Engineering a Nanobody Surface Against a BlaI/MecI/CopY Family Regulator

The target is a bacterial transcriptional regulator of the BlaI/MecI/CopY family, and the binder is a nanobody. The site poses a mixed chemical problem. Target leucines at positions 16, 85, 89, 94, 104 and 109, with Val93 and Phe105, offer greasy surface that a binder can cover. Among them stand charged groups: Glu13, Glu17 and Glu107 are acidic, while Arg88 and Arg100 are basic. A binder must bury the first kind of surface without leaving the second kind poorly matched. Structures and outcomes alike are computed, by scoring modelled interfaces, and none is measured. Residues are numbered sequentially along each chain.

Target sequence: MNTKSSTHPELTETELEVMKTLWSQGESSAREAHERLAHRLGWAYTTSRTTLDRMVDKGLVERRSSHGLYLYDAAVSRPVGLAGLVQRLAGRVLEVEASRVVSLFTEGLELSAEEVAELEALIEESEP

Starting nanobody, the first parent sequence: EVQLVESGGGLVQAGGSLRLSCVASGITFDSFLRAWYRQPPGNERDWVATIFNDATDYADSVKGRFTVSRDNAKNTLYLQMNSLEPEDTATYYCWDFEYEIWGQGTLVTVSS

Computed backbone of the complex, before any changes:
């Protein structure tokens, strides 16, 4: 039986940087996303495009065709993308309450009150 | 190969201050999340402080006395320790979330 292993994505640090780019810019061509990723990560264009496409396969990013170009957008909201990181950090690494990690991420990423509420709800849902 | 190197430890009298550094090498980009831990002699390793982007959090025992910060240009994490007490005596370790690695540690001894 293939039960759920995790209901939230667990982003790697590089995947988080890609998601932060898309959350900030919105829907982007590979070139547009690459401009930020090159600055932040030092990636070659092909690395940026390959990573975007890999993240499409993982369900983290959506891709659509428009006028002969692929356009990429975040497939998950910031709260959804962060929930797994919060749980990993709180439960497996820092051994602190999830609420402390939520507060840290709220400040570090300047989450809105609505995003905080959604994140808190997602954390509560996945706790046994 | 990624390495973390702590420095700045030493002997200091109670009430004194020290600034620890943790330099990361071999990384391709700055990690967004790093932490300080400490291991007092004969005891378990305890969490001290965390930094995520510009947000920080501290263990209750050090809040108000210790400050974590970083300098991305130097790829360096800092721990400013003020009003040191003998119970702060420990080996201090830097930890990186992405690579899940520790540094070698730097010993801080606080004498009364």
């Amino acid at each position: 039986m293939n039960t759920k292993s995790s209901t939230h994505p667990e982003l790697t640090e590089t995947e988080l940087e890609v998601m932060k780019t898309l959350w900030s810019q919105g829907e982007s061509s590979a070139r547009e996303a690459h401009e930020r990723l090159a600055h932040r990560l030092g990636w070659a264009y092909t690395t940026s495009r390959t990573t975007l496409d890999r993240m499409v396969d993982k369900g983290l990013v959506e891709r659509r065709s428009s006028h002969g170009l692929y356009l990429y957008d975040a497939a998950v909201s910031r709260p959804v993308g962060l929930a797994g990181l919060v749980q990993r950090l709180a439960g497996r690494v820092l051994e602190v309450e999830a609420s402390r990690v939520v507060s840290l991420f709220t400040e570090g990423l300047e989450l809105s009150a609505e995003e905080v509420a959604e994140l808190e709800a997602l954390i509560e849902e996945s706790e046994p | 190969e990624v390495q973390l190197v702590e420095s700045g430890g030493g002997l200091v009298q109670a009430g004194g201050s020290l600034r620890l550094s943790c330099v990361a090498s071999g990384i391709t980009f700055d990690s967004f999340l790093r932490a300080w831990y400490r291991q007092p002699p004969g005891n378990e390793r305890d969490w001290v402080a965390t930094i995520f982007n510009d947000a920080t959090d501290y263990a209750d025992s050090v809040k108000g006395r210790f400050t974590v910060s970083r300098d991305n240009a130097k790829n360096t994490l800092y721990l400013q320790m003020n009003s040191l007490e003998p119970e702060d005596t420990a080996t201090y370790y830097c930890w990186d979330f992405e690579y899940e690695i520790w540094g070698q540690g730097t010993l801080v001894t606080v004498s009364s």

In the starting model, CDR1 lies near target Glu13 and Leu89, CDR2 reaches Arg100 and the stretch from Leu104 to Leu109, and CDR3 covers Leu85, Arg88, Leu89 and Val93. Each design below is compared with the parent sequence current at that point.

1. The first design carries the mutation Asp57Ala in CDR2. In the parent sequence, Asp57 packs against target Arg100 and forms a salt bridge with it. Predicted affinity decreases, and the parent sequence is kept. The model gives no reliable placement for Ala57. A likely reason is the lost charge: alanine cannot pair with an arginine.

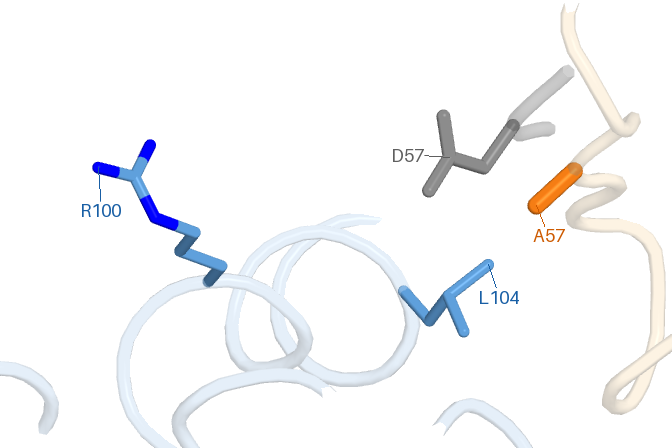
Close-up of Asp57Ala near target Arg100 and Leu104, with the old side chain in gray, the new one in orange and the target's residues in blue. Dashes in these pictures mark polar contacts in a single prediction; the text follows the consensus of the predictions, so the two can differ.

2. Leu33Phe enlarges a CDR1 side chain that packs on target Leu89. Predicted affinity is essentially unchanged, so the parent sequence stays. Phe33 keeps the contact with Leu89 and adds Leu104 and Phe105. Both side chains are hydrophobic and suit this greasy surface, but the extra contacts bring no predicted gain.

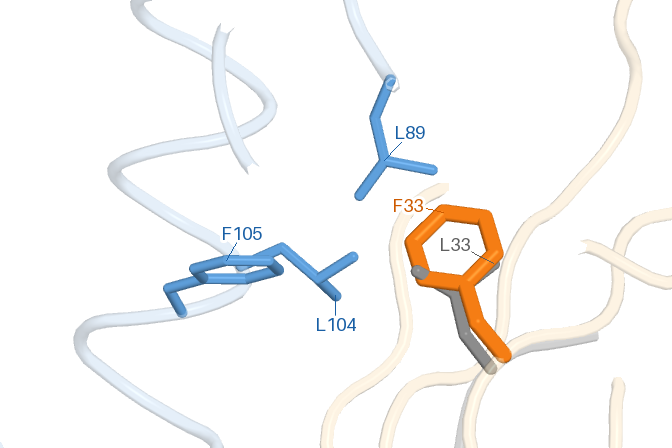
Close-up of Leu33Phe with target Leu89, Leu104 and Phe105.

3. Trp95Tyr exchanges one CDR3 aromatic for another. Trp95 packs on target Val93. With tyrosine there, predicted affinity decreases and the parent sequence is retained. The modelled position of Tyr95 is too uncertain to assign contacts. Tyrosine is smaller and more polar than tryptophan, which may make it a poorer cover for a valine.

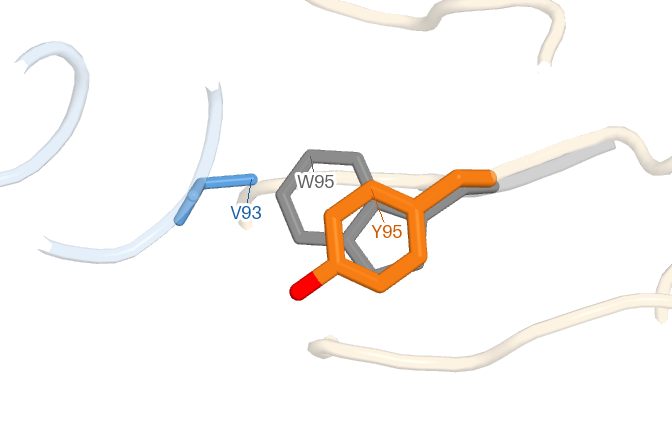
Close-up of Trp95Tyr beside target Val93.

4. Thr50Ile alters a CDR2 residue that sits near target Leu94 and Leu104 but makes only marginal contact with them. Predicted affinity increases, and this design becomes the parent sequence. Ile50 now packs on both leucines, probably because its side chain is more hydrophobic than threonine's. Elsewhere, Phe32 gains packing on target Glu17, and the backbone of Leu33 gains a hydrogen bond to Glu13.

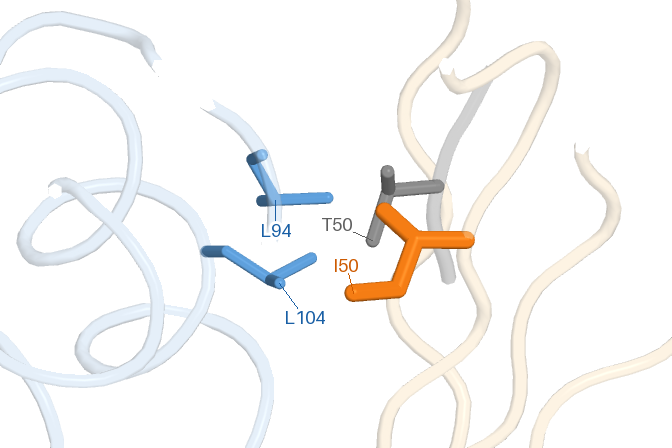
Close-up of Thr50Ile with target Leu94 and Leu104.

5. Leu33Ser returns to CDR1. In the current parent sequence, Leu33 packs on target Leu89 while its backbone hydrogen-bonds to Glu13. Predicted affinity decreases, and the mutation is not carried forward. No trustworthy contacts can be read for Ser33. The likely cost is hydrophobic: serine is small and polar, whereas phenylalanine at this position leaves the prediction level.

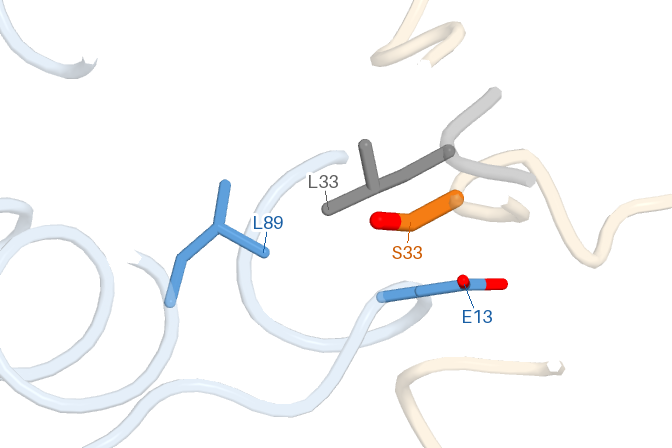
Close-up of Leu33Ser with target Glu13 and Leu89.

6. Ala55Lys puts a long, positively charged side chain in CDR2, where Ala55 packs on target Glu107. Predicted affinity decreases, leaving the parent sequence in place. The opposite charge of Glu107 might seem inviting, but the model does not place Lys55 with confidence. Lysine's greater size may be a burden here, though the contacts do not settle the cause.

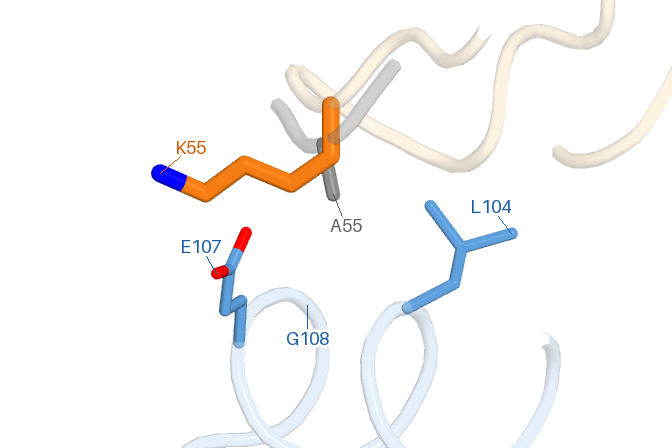
Close-up of Ala55Lys with target Leu104, Glu107 and Gly108.

7. Phe32Asn/Leu33Asn/Glu98Lys combines two CDR1 mutations with one in CDR3. Phe32 packs on target Glu13 and Glu17, and its backbone hydrogen-bonds to Glu13. Leu33 packs on Leu89 and also makes a backbone hydrogen bond to Glu13. Glu98 packs on Glu13, and its side chain hydrogen-bonds to that residue's backbone. Predicted affinity decreases greatly, and the parent sequence stands. None of the three new residues has a dependable placement. Polar Asn33 may contribute to the loss, as Ser33 is unfavorable alone, but the three effects cannot be separated.

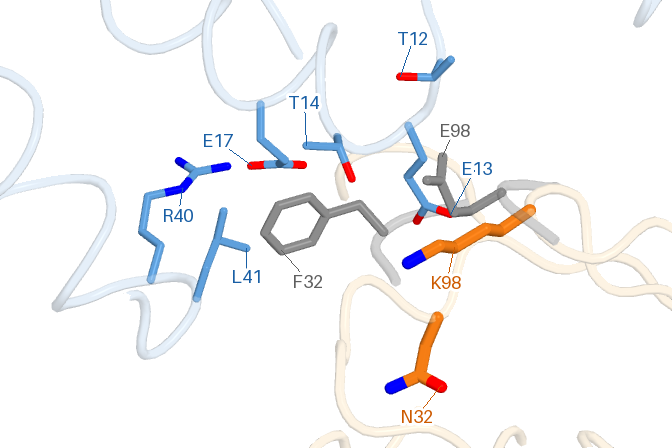
Close-up of Glu98Lys and Phe32Asn with target Thr12, Glu13, Thr14, Glu17, Arg40 and Leu41.

8. Phe29Asp/Ile50Thr/Asn53Ser spans CDR1 and CDR2. Phe29 packs on target Glu13, Thr14 and Leu41; Ile50 packs on Leu94 and Leu104; Asn53 packs on Gly108 and its side chain hydrogen-bonds to that residue's backbone. There is a large predicted decrease in affinity, so the parent sequence is unchanged. The new contacts cannot be assigned confidently. Ile50Thr reverses a mutation that helps by itself, so it plausibly accounts for part of the loss; the shares of Asp29 and Ser53 remain unknown.

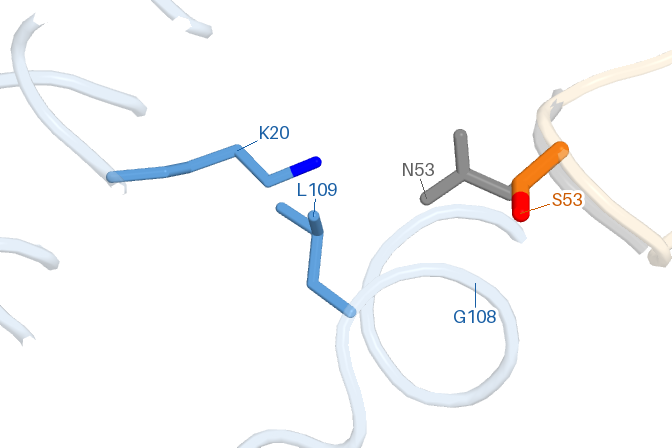
Close-up of Asn53Ser, with the variant laid onto the parent's pose, near target Lys20, Gly108 and Leu109.

9. Phe29Ser tests a single polar replacement in CDR1, where Phe29 packs on target Glu13, Thr14 and Leu41. Predicted affinity hardly moves, and the parent sequence remains. Ser29 has no lasting contact with the target. Leu33 gains packing on Phe105 but loses its backbone hydrogen bond to Glu13. The packing of Phe29 therefore seems to add little to the prediction.

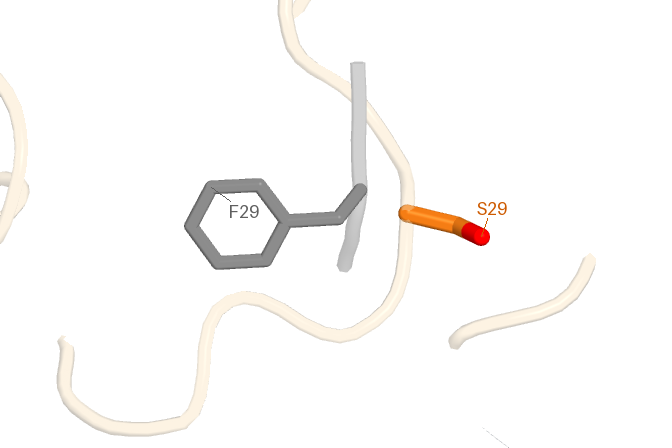
Close-up of Phe29Ser, with the old binder laid onto the new pose and no target residue close enough to be drawn.

10. Asp57Asn removes a negative charge while keeping a side chain of similar size. Asp57 packs on target Arg100 and forms a salt bridge with it. Predicted affinity decreases, and aspartate is kept in the parent sequence. Asn57 does hydrogen-bond to Arg100, but Ser31 loses its hydrogen bond to Glu13, Trp47 its packing on Leu94, and Asn53 its packing on Gly108. As alanine is also unfavorable here, the negative charge itself appears to matter.

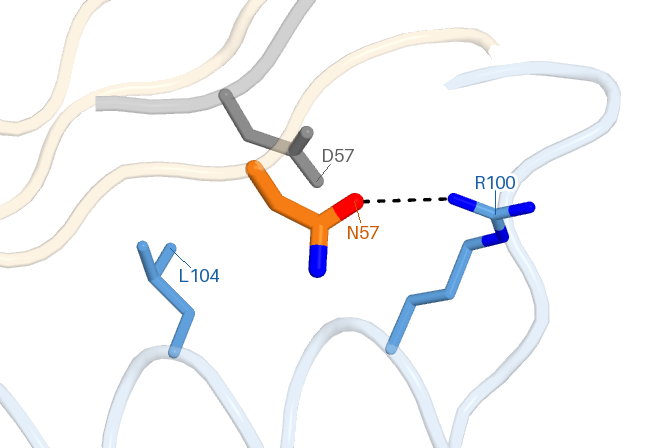
Close-up of Asp57Asn with target Arg100 and Leu104.

11. Phe29Val places a smaller hydrophobic side chain in CDR1, in place of the phenylalanine that packs on target Glu13, Thr14 and Leu41. The result is no clear change in predicted affinity, and the parent sequence is retained. Val29 keeps only the packing on Leu41. The backbone hydrogen bond from Leu33 to Glu13 disappears, as does the packing of Phe52 on Leu16. Like serine, valine suggests that this position is tolerant.

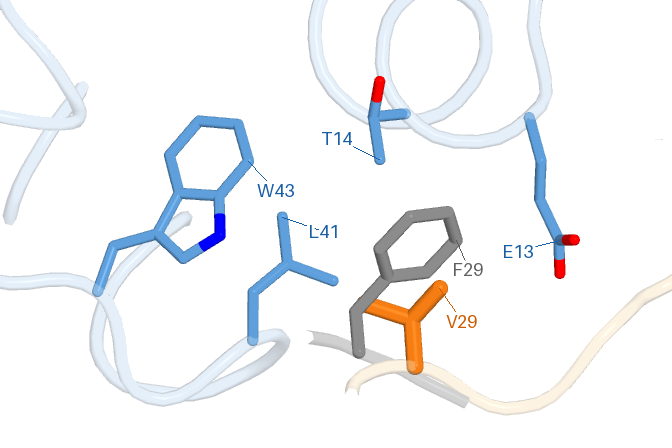
Close-up of Phe29Val with target Glu13, Thr14, Leu41 and Trp43.

12. Glu98Phe replaces an acidic CDR3 side chain with an aromatic one. Glu98 packs on target Glu13 and hydrogen-bonds to its backbone. Predicted affinity increases, and this design becomes the new parent sequence. Phe98 packs on Glu13, Leu16 and Leu85; covering the two leucines with a hydrophobic ring is the probable benefit. CDR1 shifts its contacts too. Asp30 forms a salt bridge with Arg40 but lies near like-charged Glu17, and Ser31 hydrogen-bonds to Glu17 instead of Glu13. Phe29 loses Leu41, and Phe32 loses its backbone hydrogen bond to Glu13.

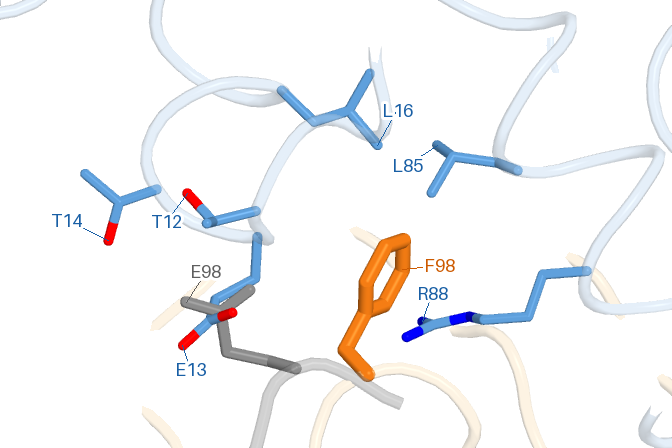
Close-up of Glu98Phe with target Thr12, Glu13, Thr14, Leu16, Leu85 and Arg88.

13. Asp30Thr/Ile50Leu/Ala55Asp changes one CDR1 and two CDR2 residues. Asp30 has the salt bridge with target Arg40 and the nearby like charge of Glu17; Ile50 packs on Leu89, Leu94 and Leu104; Ala55 packs on Leu104 and Glu107. Predicted affinity decreases sharply, and the parent sequence is kept. Thr30 has no stable target contact, Leu50 loses Leu89, and Asp55 makes only slight contact with Leu104, Glu107 and Gly108. Phe52 gains Gly108, while Ser31 loses hydrogen bonds to Glu17 and Lys20, and Trp47 loses Val96. Placing Asp55 near acidic Glu107 may be unfavorable, but no single mutation can be blamed.

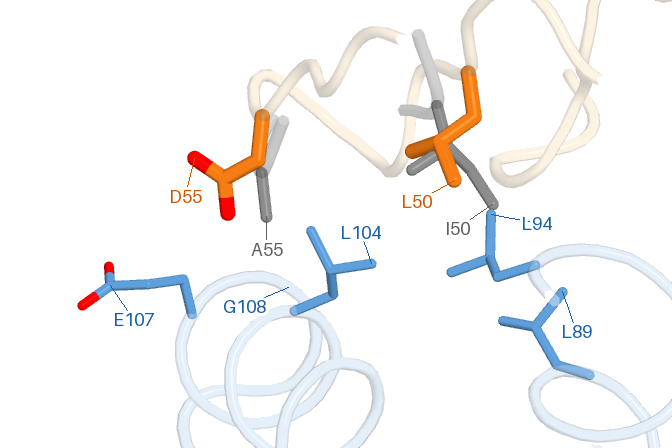
Close-up of Ile50Leu and Ala55Asp with target Leu89, Leu94, Leu104, Glu107 and Gly108.

14. Leu33Tyr/Phe52Tyr/Phe97Tyr introduces three tyrosines, one in each CDR. Leu33 packs on target Leu89 and Phe105; Phe52 on Leu104, Phe105 and Leu109; Phe97 on Leu85, Arg88 and Leu89. A large decrease in predicted affinity follows, and the parent sequence stays. The model cannot place the tyrosines reliably. Added polarity on greasy surface is one possible reason, but the mutations are not isolated.

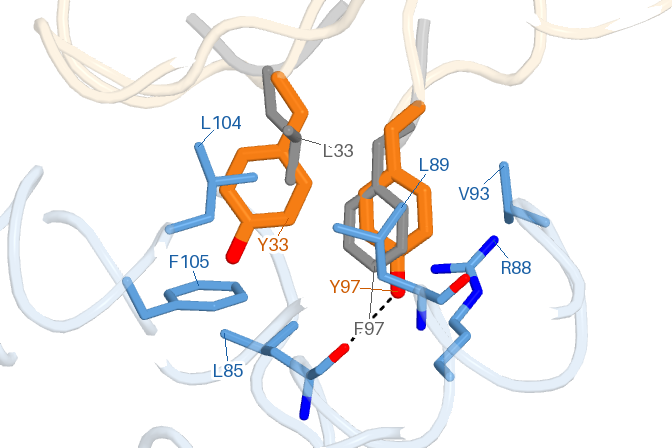
Close-up of Phe97Tyr and Leu33Tyr with target Leu85, Arg88, Leu89, Val93, Leu104 and Phe105.

15. Phe52Leu trades an aromatic side chain in CDR2 for an aliphatic one. Phe52 packs on target Leu104, Phe105 and Leu109. Predicted affinity is about level, so the parent sequence does not change. Leu52 keeps all three contacts and adds Gly108. Either hydrophobic side chain appears to suit this patch.

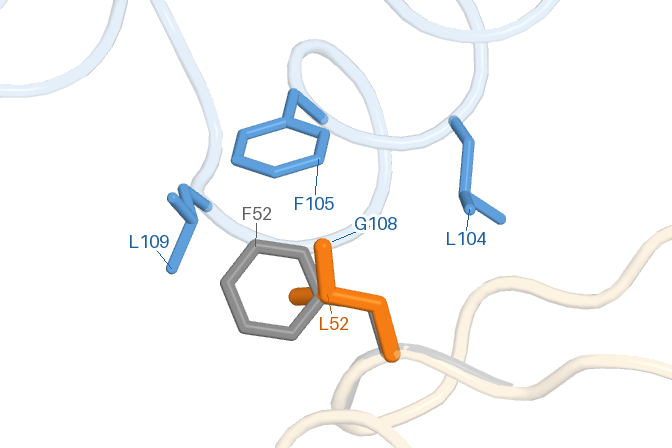
Close-up of Phe52Leu with target Leu104, Phe105, Gly108 and Leu109.

16. Thr28Lys/Phe52Leu/Phe97Tyr touches all three CDRs. Thr28 only grazes target Leu41; Phe52 packs on Leu104, Phe105 and Leu109; Phe97 packs on Leu85, Arg88 and Leu89. Predicted affinity increases, and the design becomes the parent sequence. Lys28 has no steady contact, and Leu52 adds Gly108. Tyr97 keeps its packing while its side chain hydrogen-bonds to the backbone of Leu85 and its own backbone hydrogen-bonds to Arg88. Phe29 gains Leu41, and Phe32 gains Leu16 and Leu85; Asp30 loses its salt bridge with Arg40 and its proximity to Glu17, and Ser31 loses its hydrogen bond to Glu17. Phe52Leu is neutral alone, so the gain probably involves Tyr97, whose hydroxyl allows new polar contact, but a share for Lys28 cannot be excluded.

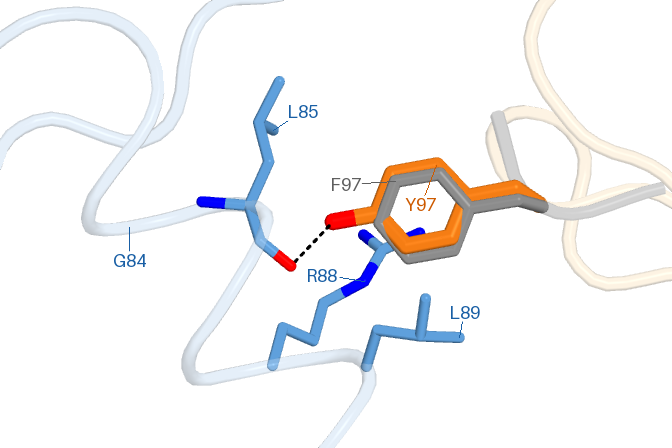
Close-up of Phe97Tyr with target Gly84, Leu85, Arg88 and Leu89.

This last design is the overall best. It differs from the starting nanobody by Thr28Lys, Thr50Ile, Phe52Leu, Phe97Tyr and Glu98Phe, and its predicted affinity is far higher, although the modelled interface earns only moderate confidence.

Final nanobody sequence: EVQLVESGGGLVQAGGSLRLSCVASGIKFDSFLRAWYRQPPGNERDWVAIILNDATDYADSVKGRFTVSRDNAKNTLYLQMNSLEPEDTATYYCWDYFYEIWGQGTLVTVSS

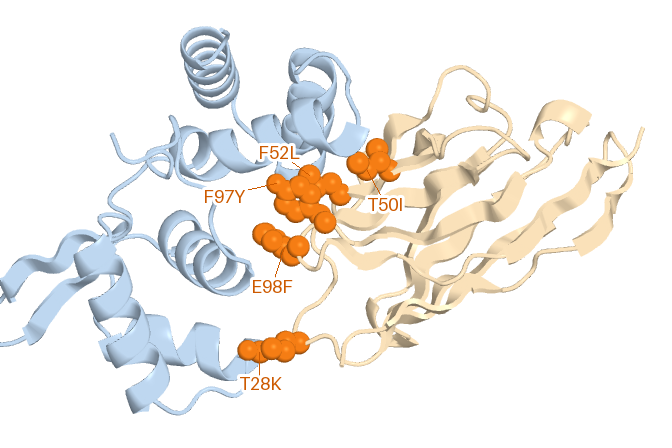
The whole final complex, with the target in pale blue, the binder in pale orange and the side chains that differ from the start as orange spheres.

What this target wants from a binder, as far as the predictions show, is hydrophobic cover with a few well-placed charges. They favor isoleucine over threonine at binder position 50, facing target Leu89, Leu94 and Leu104, and phenylalanine over glutamate at 98, facing Leu16 and Leu85. Position 52 accepts phenylalanine or leucine against Leu104, Phe105 and Leu109. Position 33 accepts leucine or phenylalanine but disfavors serine. Tryptophan is preferred to tyrosine at 95, beside Val93. Tyrosine at 97 appears in both a favorable and an unfavorable combination, so its value is promising but not isolated.

Among the charged positions, Asp57 is the clearest requirement: it pairs with target Arg100, and neither alanine nor asparagine replaces it without a predicted loss. Glu100 also pairs with Arg88 in the final model, though no mutation tests it. Position 29 tolerates serine and valine, so it offers little leverage. The predictions advise against lysine at 55 and urge caution with aspartate there, which is seen only in an unfavorable combination. More broadly, they favor keeping polar replacements away from the leucine-rich surface unless, as may be true of Tyr97, the side chain keeps its packing and finds a polar partner.